Researcher: This site on the bacterial protein YjbR mixes arginines and lysines with exposed aromatic rings and prolines, so a binder faces both positive charge and greasy surface. Our starting point is a 63-residue helical minibinder.

Target: MVTHEDVRTLALALPDTREDGPLVFSVRNGDKYKGIAWPWRERVHPRKPRVVNHDVLAVRVADLDAKELLLLSDPDTFFTEPHYDGYPAVLVRLGRVTRTALRGLLQQACAAQAPKSARGRSTRATTAAPAARRKAATRSPRT

Starting binder: MSKEEIKDIIEYIIDKLWDMAMARMAENDSTWEEMQEAMDELDEITEILFSEEFLEELREALQ

Modelled complex:
């Protein structure tokens, strides 16, 4: 069972991350910070504002194929809901996920949000963060 | 149109606004601040559109 302090410890151990609010984590990409994990706003009542469910963390994934694999692998731990179905993030039950699995998910979230075109160049500073392009390249899933 | 029918229509509209916001954030590679602002705005709109004041104004406008 993962606690909120576990989430904070695991997320902030990754390079260039910060906490932007309670359980809201982002990673630096150039001059911007891109979200890697945040609390899920649950639709408890359709005629009222959503309510944060403190037992569920939304975690960014690389793409919808990666999301589907997680959903199939452990549907008791990983889920989605209609507004998230087309968004590349998975909803994670903190009471079910292991610390090891969450660490891997957060590492992958950072990889998804960090610049991809920055290869180990000469001693030039890493580029002014060319945005990781959603591929025209052969790397991302294309369909 | 009854008040309940109006509320059902508002629910449908708000649901579509959430879908559109999520799709746009995925397409635009939105920053966390942009995502937070969009979600906060949608929750605020929900509160306003289901207020008694707004529902009465809308019901009167539809008569």
């Amino acid at each position: 069972m993962v606690t909120h302090e576990d989430v904070r410890t695991l997320a902030l151990a990754l390079p260039d991350t910060r906490e932007d609010g309670p359980l809201v984590f982002s990673v630096r990409n150039g001059d911007k910070y891109k979200g890697i994990a945040w609390p899920w706003r649950e639709r408890v009542h359709p005629r009222k504002p959503r309510v944060v469910n403190h037992d569920v963390l939304a975690v960014r994934v690389a793409d919808l194929d990666a999301k589907e694999l997680l959903l199939l692998s452990d549907p008791d731990t990983f889920f989605t809901e209609p507004h998230y179905d087309g968004y590349p993030a998975v909803l994670v039950r903190l009471g079910r996920v292991t610390r090891t699995a969450l660490r891997g998910l957060l590492q992958q979230a950072c990889a998804a949000q960090a610049p991809k075109s920055a290869r180990g160049r000469s001693t030039r500073a890493t580029t002014a963060a060319p945005a990781a392009r959603r591929k025209a390249a052969t790397r991302s899933p294309r369909t | 149109m009854s008040k309940e029918e109006i509320k059902d229509i508002i629910e449908y509209i708000i649901d579509k606004l959430w879908d559109m916001a999520m799709a746009r954030m995925a397409e635009n590679d939105s920053t966390w601040e942009e995502m937070q602002e969009a979600m906060d705005e949608l929750d605020e709109i929900t509160e306003i559109l289901f207020s008694e004041e707004f529902l009465e104004e809308l019901r009167e406008a539809l008569q």

Modeller: All the structures and outcomes here are computed, and none is measured. Edited residues are always the binder's, and the residues they touch are the target's.

Researcher: Round one makes M22→Y and D43→I. M22, in helix 1, rests on H83, Y84 and Y87. D43, in helix 2, forms a salt bridge with R41, touches P49 and hydrogen-bonds to R50's backbone. How does recognition change?

Modeller: Predicted recognition worsens sharply, with no reliable pose. Tyrosine may crowd the target's rings, and isoleucine's side chain cannot hydrogen-bond, but either edit could be responsible.

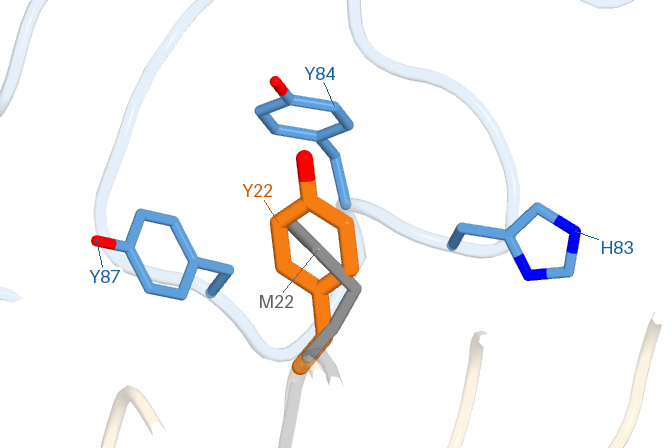
M22→Y laid onto the earlier pose near H83, Y84 and Y87, with the old side chain gray, the new one orange and target residues blue. Dashes in these pictures mark polar contacts in a single prediction; only those that persist from model to model count as bonds in the text.

Researcher: Round two makes D43→N alone, at that same spot beside R41. Beneficial, detrimental or neutral?

Modeller: Neutral in the prediction, so the starting design stays. Asparagine gives up the salt bridge but keeps the backbone hydrogen bond and lies against P49 and R50. The charge seems dispensable here.

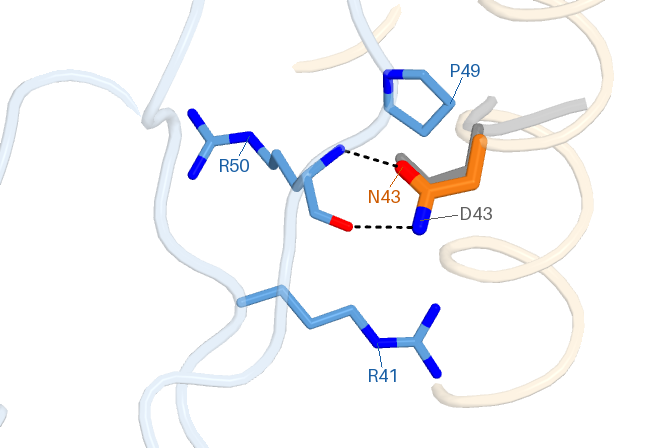
D43→N beside the target's R41, P49 and R50.

Researcher: Round three makes E11→Q and M22→V. E11, in helix 1, touches P46 and pairs with R47, while M22 meets the aromatic cluster. Is binding predicted to drop?

Modeller: Yes, steeply, and the placement becomes uncertain. Glutamine removes a charge, and valine is shorter than methionine and less suited to a helix. Either could matter.

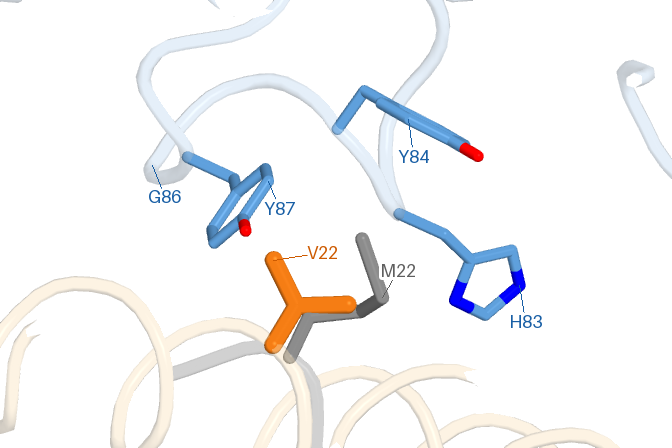
M22→V near the target's H83, Y84 and Y87.

Researcher: In round four, D8→A replaces a helix 1 residue salt-bridged to R47. How does that look for binding?

Modeller: Unremarkable, with predicted binding about level, and it isn't kept. Alanine only grazes R47. The binder's E4 and E11 also pair with that arginine, which probably makes D8 redundant.

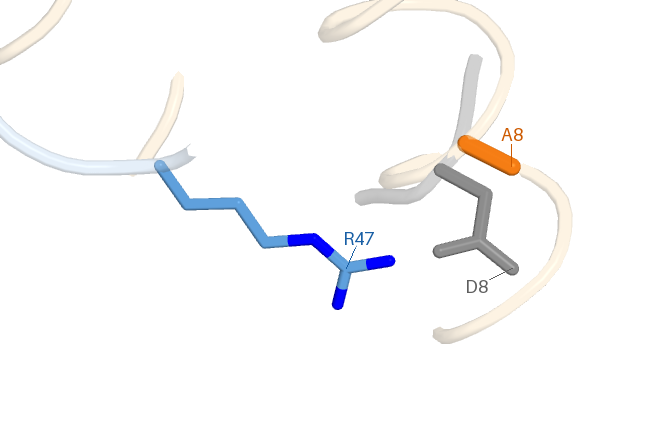
D8→A beside the target's R47.

Researcher: Round five combines Q36→S with D43→N. Q36, in helix 2, hardly reaches R41, D43's salt-bridge partner. Does the binder hold on any differently?

Modeller: Yes, it's predicted to hold better, and this becomes the best design so far. S36 also just brushes R41, and N43 behaves as before. The binder's D29 gains a salt bridge with R60, while E11 stops packing against R47. Since D43→N alone was neutral, the gain probably needs serine, alone or in combination, though its contacts don't show why.

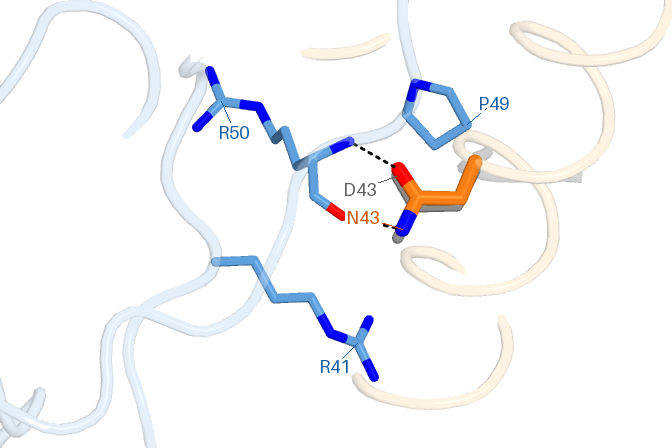
D43→N with the target's R41, P49 and R50.

Researcher: Building on that, round six makes D40→R. D40, in helix 2, forms a salt bridge with R41. What happens to recognition?

Modeller: Predicted recognition becomes far worse. The new arginine finds no lasting partner. Reversing the charge probably turns attraction to R41 into repulsion.

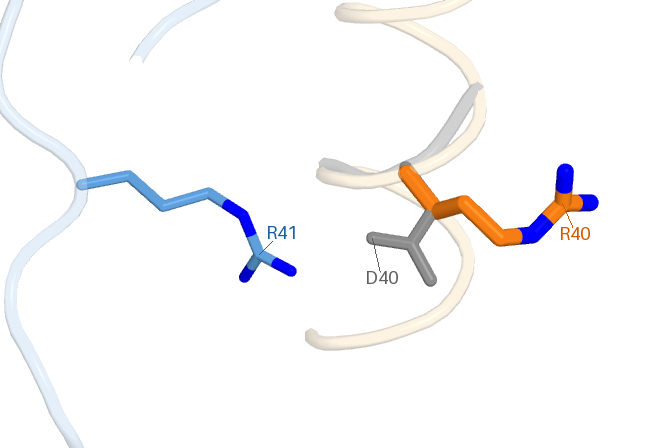
D40→R near the target's R41.

Researcher: Round seven pairs D40→R with E4→W. E4, early in helix 1, pairs with R47, as D40 does with R41. Which label fits?

Modeller: Strongly detrimental, as modelled. Neither new residue keeps a stable contact. The binder's E33 picks up R18, and N43 stops packing against R50. D40→R was already damaging alone, so tryptophan's own effect is unclear.

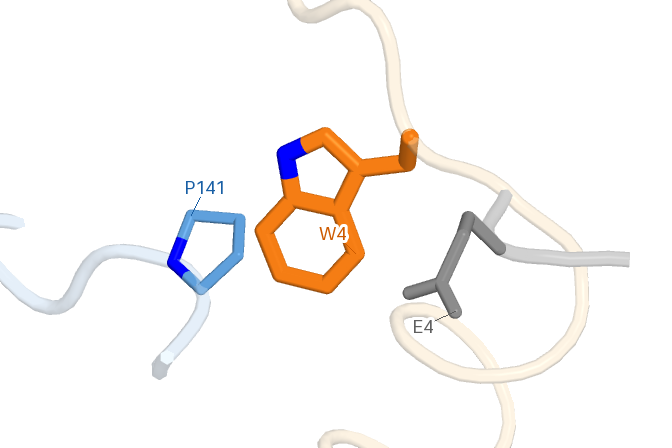
E4→W with the target's P141, the old binder laid onto the new pose.

Researcher: Round eight makes S36→E and N43→V. S36 skims R41, while N43 touches P49 and R50 and bonds to the latter's backbone. Should we expect binding to fall?

Modeller: Yes, it's predicted to fall a long way, leaving no dependable pose. Valine, like isoleucine earlier, lacks a polar group for that bond, though glutamate at 36 could also contribute.

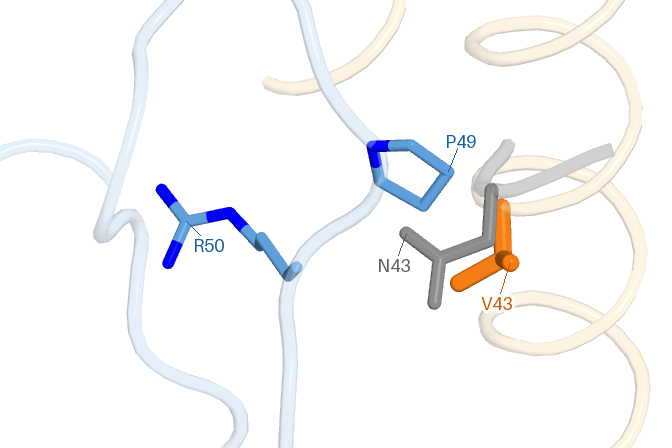
N43→V laid onto the earlier pose beside the target's P49 and R50.

Researcher: Round nine makes D40→H and N43→Q, at the positions facing R41 and the R50 backbone. What is the outlook?

Modeller: Poor: predicted binding deteriorates greatly, and the binder has no convincing placement. Histidine removes the negative charge, and glutamine may hold its amide too far out. Their effects can't be separated.

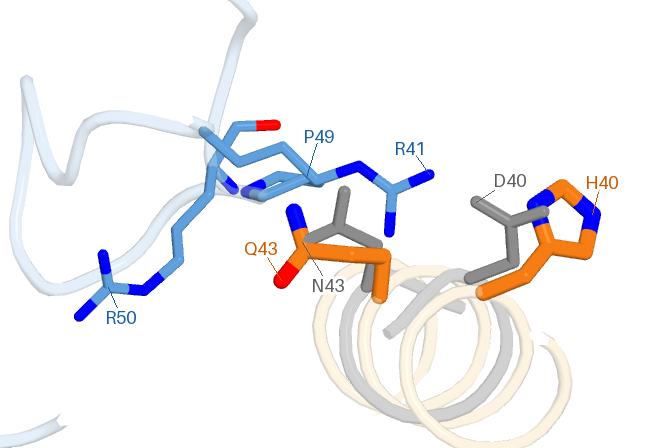
N43→Q and D40→H laid onto the earlier pose near the target's R41, P49 and R50.

Researcher: Round ten makes W32→Y, at the start of helix 2, where tryptophan lies against V24 and W38. Does the hold change?

Modeller: Not really; it's predicted to be much the same, and the edit isn't kept. Tyrosine covers the same residues, and the binder's S36 gains a hydrogen bond to R41. A smaller aromatic ring appears sufficient.

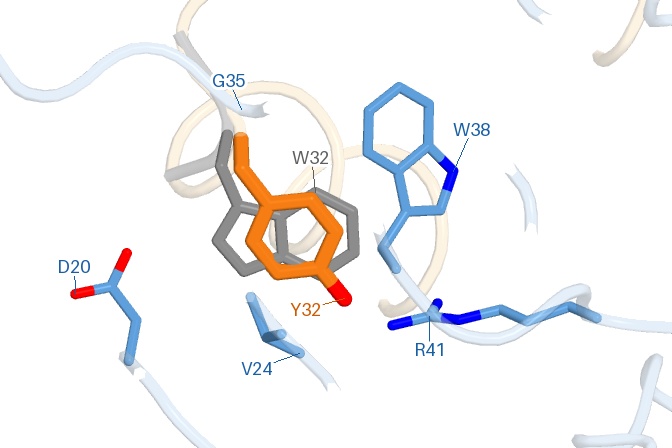
W32→Y among the target's V24, G35 and W38.

Researcher: Round eleven makes T46→Q and F50→R, further along helix 2. T46 touches K48 and P49, and F50 leans on R47. How is recognition affected?

Modeller: It worsens greatly in the prediction, with no trustworthy pose. Arginine would bring positive charge to an already positive loop, and glutamine may not fit threonine's space. Neither is isolated.

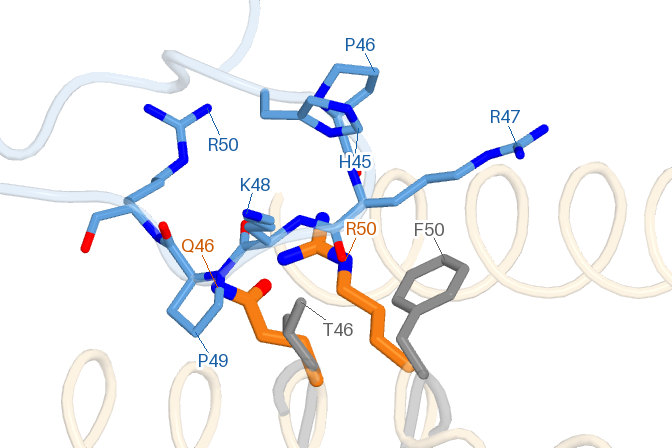
T46→Q and F50→R laid onto the earlier pose along the target's R47, K48 and P49.

Researcher: Round twelve makes D19→S, in helix 1, where aspartate hydrogen-bonds to H83. Beneficial, detrimental or neutral?

Modeller: Predicted to be beneficial, and it joins the best design so far. Serine rests against H83 without the hydrogen bond. Perhaps a small neutral group is less costly than a carboxylate to shield from water there.

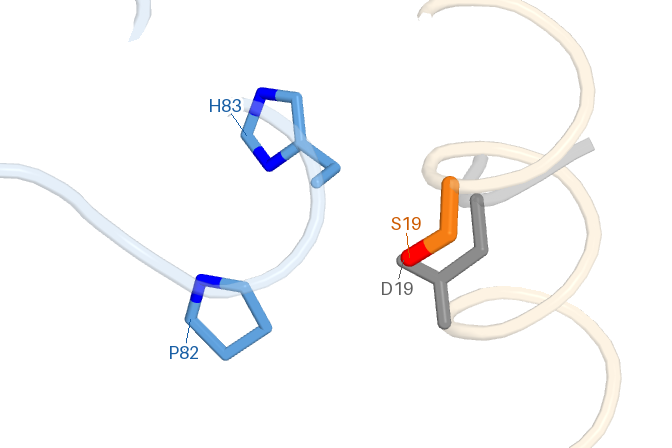
D19→S beside the target's P82 and H83.

Researcher: Round thirteen makes W32→Y and N43→D. W32 covers V24 and W38, and N43 sits against P49 and R50. Is a drop in binding predicted?

Modeller: Yes, a large one. Yet tyrosine keeps its contacts, and aspartate keeps the backbone bond and restores the R41 salt bridge. W32→Y was neutral earlier, which casts suspicion on aspartate, but exchanging aspartate and asparagine was also neutral in the starting design. The contacts don't explain this, and the surrounding sequence may matter.

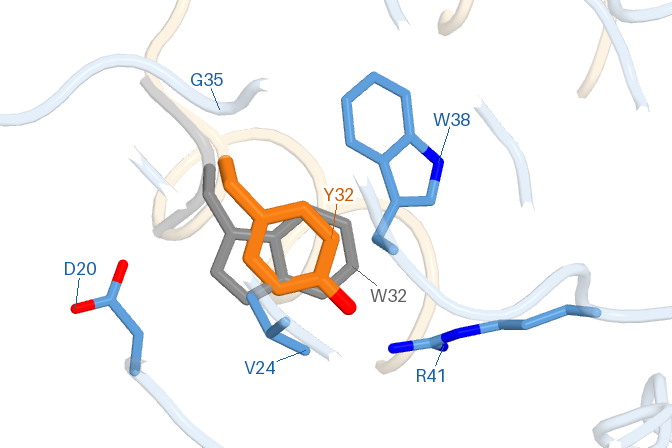
W32→Y near the target's V24, W38 and R41.

Researcher: Round fourteen makes E11→S and F50→Y. E11 touches P46 and pairs with R47, which F50 also leans on. How does binding look?

Modeller: Poor; it's predicted to weaken. Tyrosine still meets R47, but serine loses steady contact with the target. The missing salt bridge is the likelier cause, though the added hydroxyl at 50 isn't cleared.

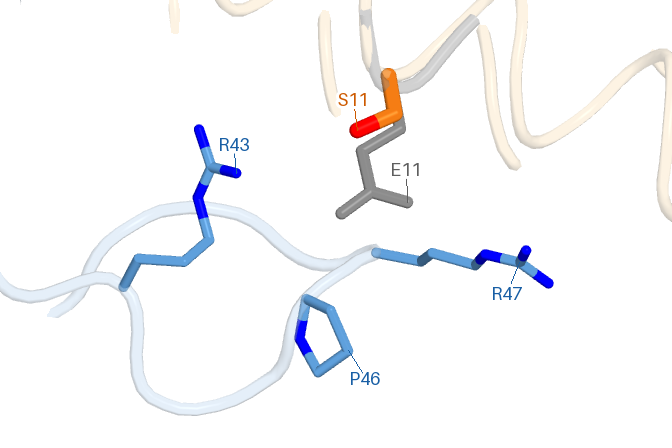
E11→S near the target's R43, P46 and R47.

Researcher: Round fifteen makes E11→F and D29→Q. E11 again starts against P46 and R47, and D29, in the loop between the helices, pairs with K34. Any difference in hold?

Modeller: Yes, it's predicted to loosen. Phenylalanine settles against the target's R43 and P46, while glutamine scarcely reaches K34. The new packing apparently doesn't make up for the lost charge pairing, though we can't say which edit costs more.

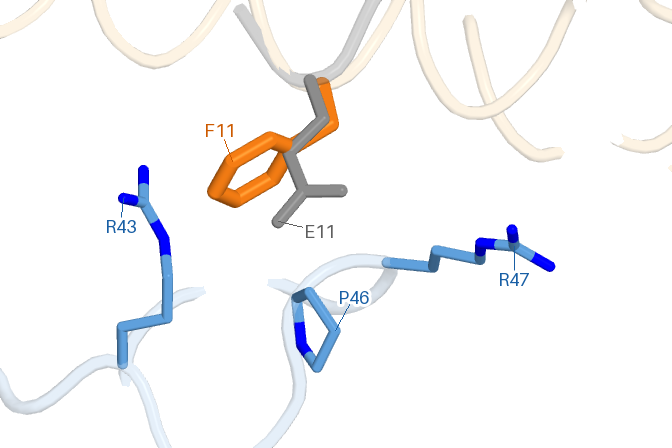
E11→F beside the target's R43, P46 and R47.

Researcher: Round sixteen makes M25→A and W32→Y. M25, late in helix 1, only brushes Y87, and W32 lies on V24 and W38. What becomes of recognition?

Modeller: Predicted recognition improves, and both edits are carried forward. Each position keeps its partners. The binder's E47 now touches P49, while E11 stops packing against P46 and N43 against R50. Tyrosine alone was neutral in an earlier design, so alanine or the combination may help, perhaps by shedding bulk and letting the helices settle.

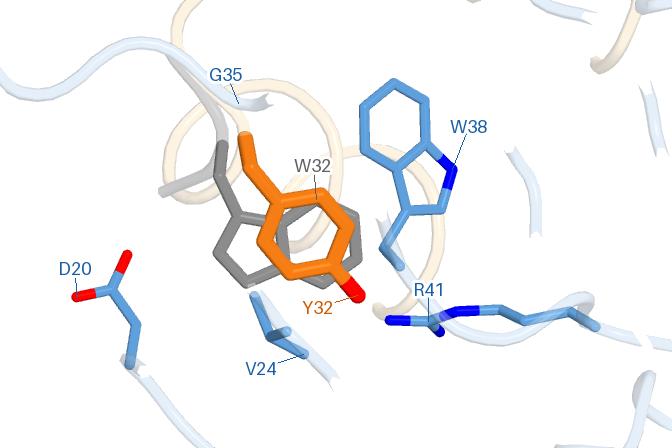
W32→Y against the target's V24 and W38.

Researcher: Round seventeen makes D15→E and T31→V. D15, in helix 1, forms a salt bridge with the target's R43. T31, in the loop, lightly touches K32 and Y33. Which label applies?

Modeller: Severely detrimental in the prediction, with no well-defined pose. Glutamate keeps the charge but changes its reach, and valine removes a hydroxyl that may cap helix 2. Either modest change could be responsible.

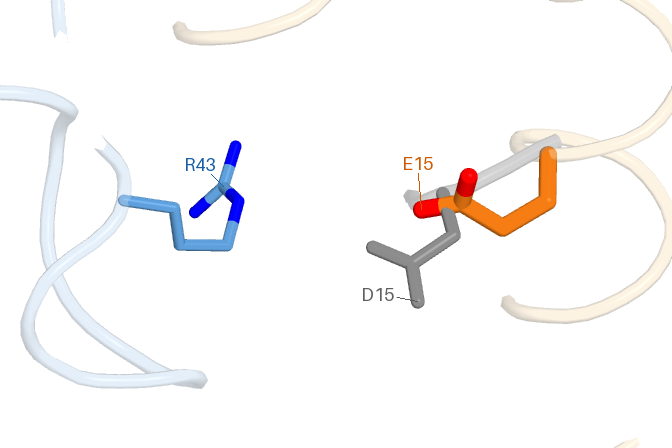
D15→E near the target's R43.

Researcher: Which design is best overall?

Modeller: The one from round sixteen, carrying D19→S, M25→A, W32→Y, Q36→S and D43→N. It's predicted to bind far better than the start, with a confidently modelled interface.

Final binder: MSKEEIKDIIEYIIDKLWSMAMARAAENDSTYEEMSEAMDELNEITEILFSEEFLEELREALQ

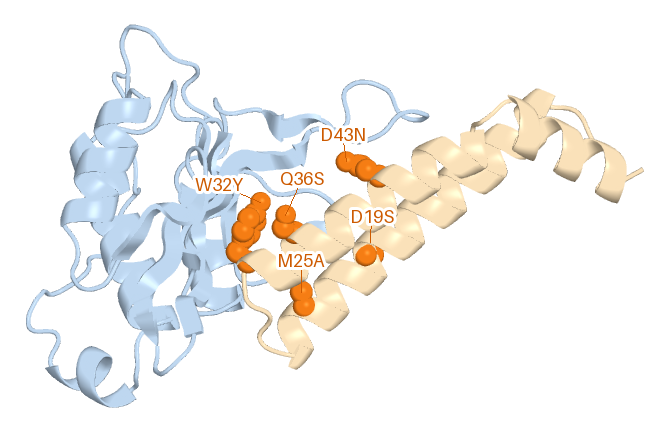
The final complex, with the target pale blue, the binder pale orange and the changed side chains as orange spheres.

Researcher: So what does this target want from a binder?

Modeller: The predictions favor acidic side chains facing its positive ones: the binder's D40 at R41, E4 and E11 at R47, D15 at R43, and D29 at K34. D40 has the most direct support, while D8 can be spared.

Between them lies nonpolar packing. The binder's W18 meets R50 and H83, M22 the aromatic cluster, A26 and M35 Y87, and M39 R41. An aromatic at 32 covers V24 and W38, while T46 and F50 line the loop from R47 to P49.

The favored design also has serine at 19 against H83, serine at 36 hydrogen-bonding to R41, alanine at 25, and asparagine at 43 for the R50 backbone.

Avoid positive charge at 40. Replacing M22 or E11, putting arginine at 50, and using longer or nonpolar residues at 43 also look risky, though that evidence comes from paired edits. Extra salt bridges aren't automatically helpful: the variant restoring one at 43 is predicted to bind much worse.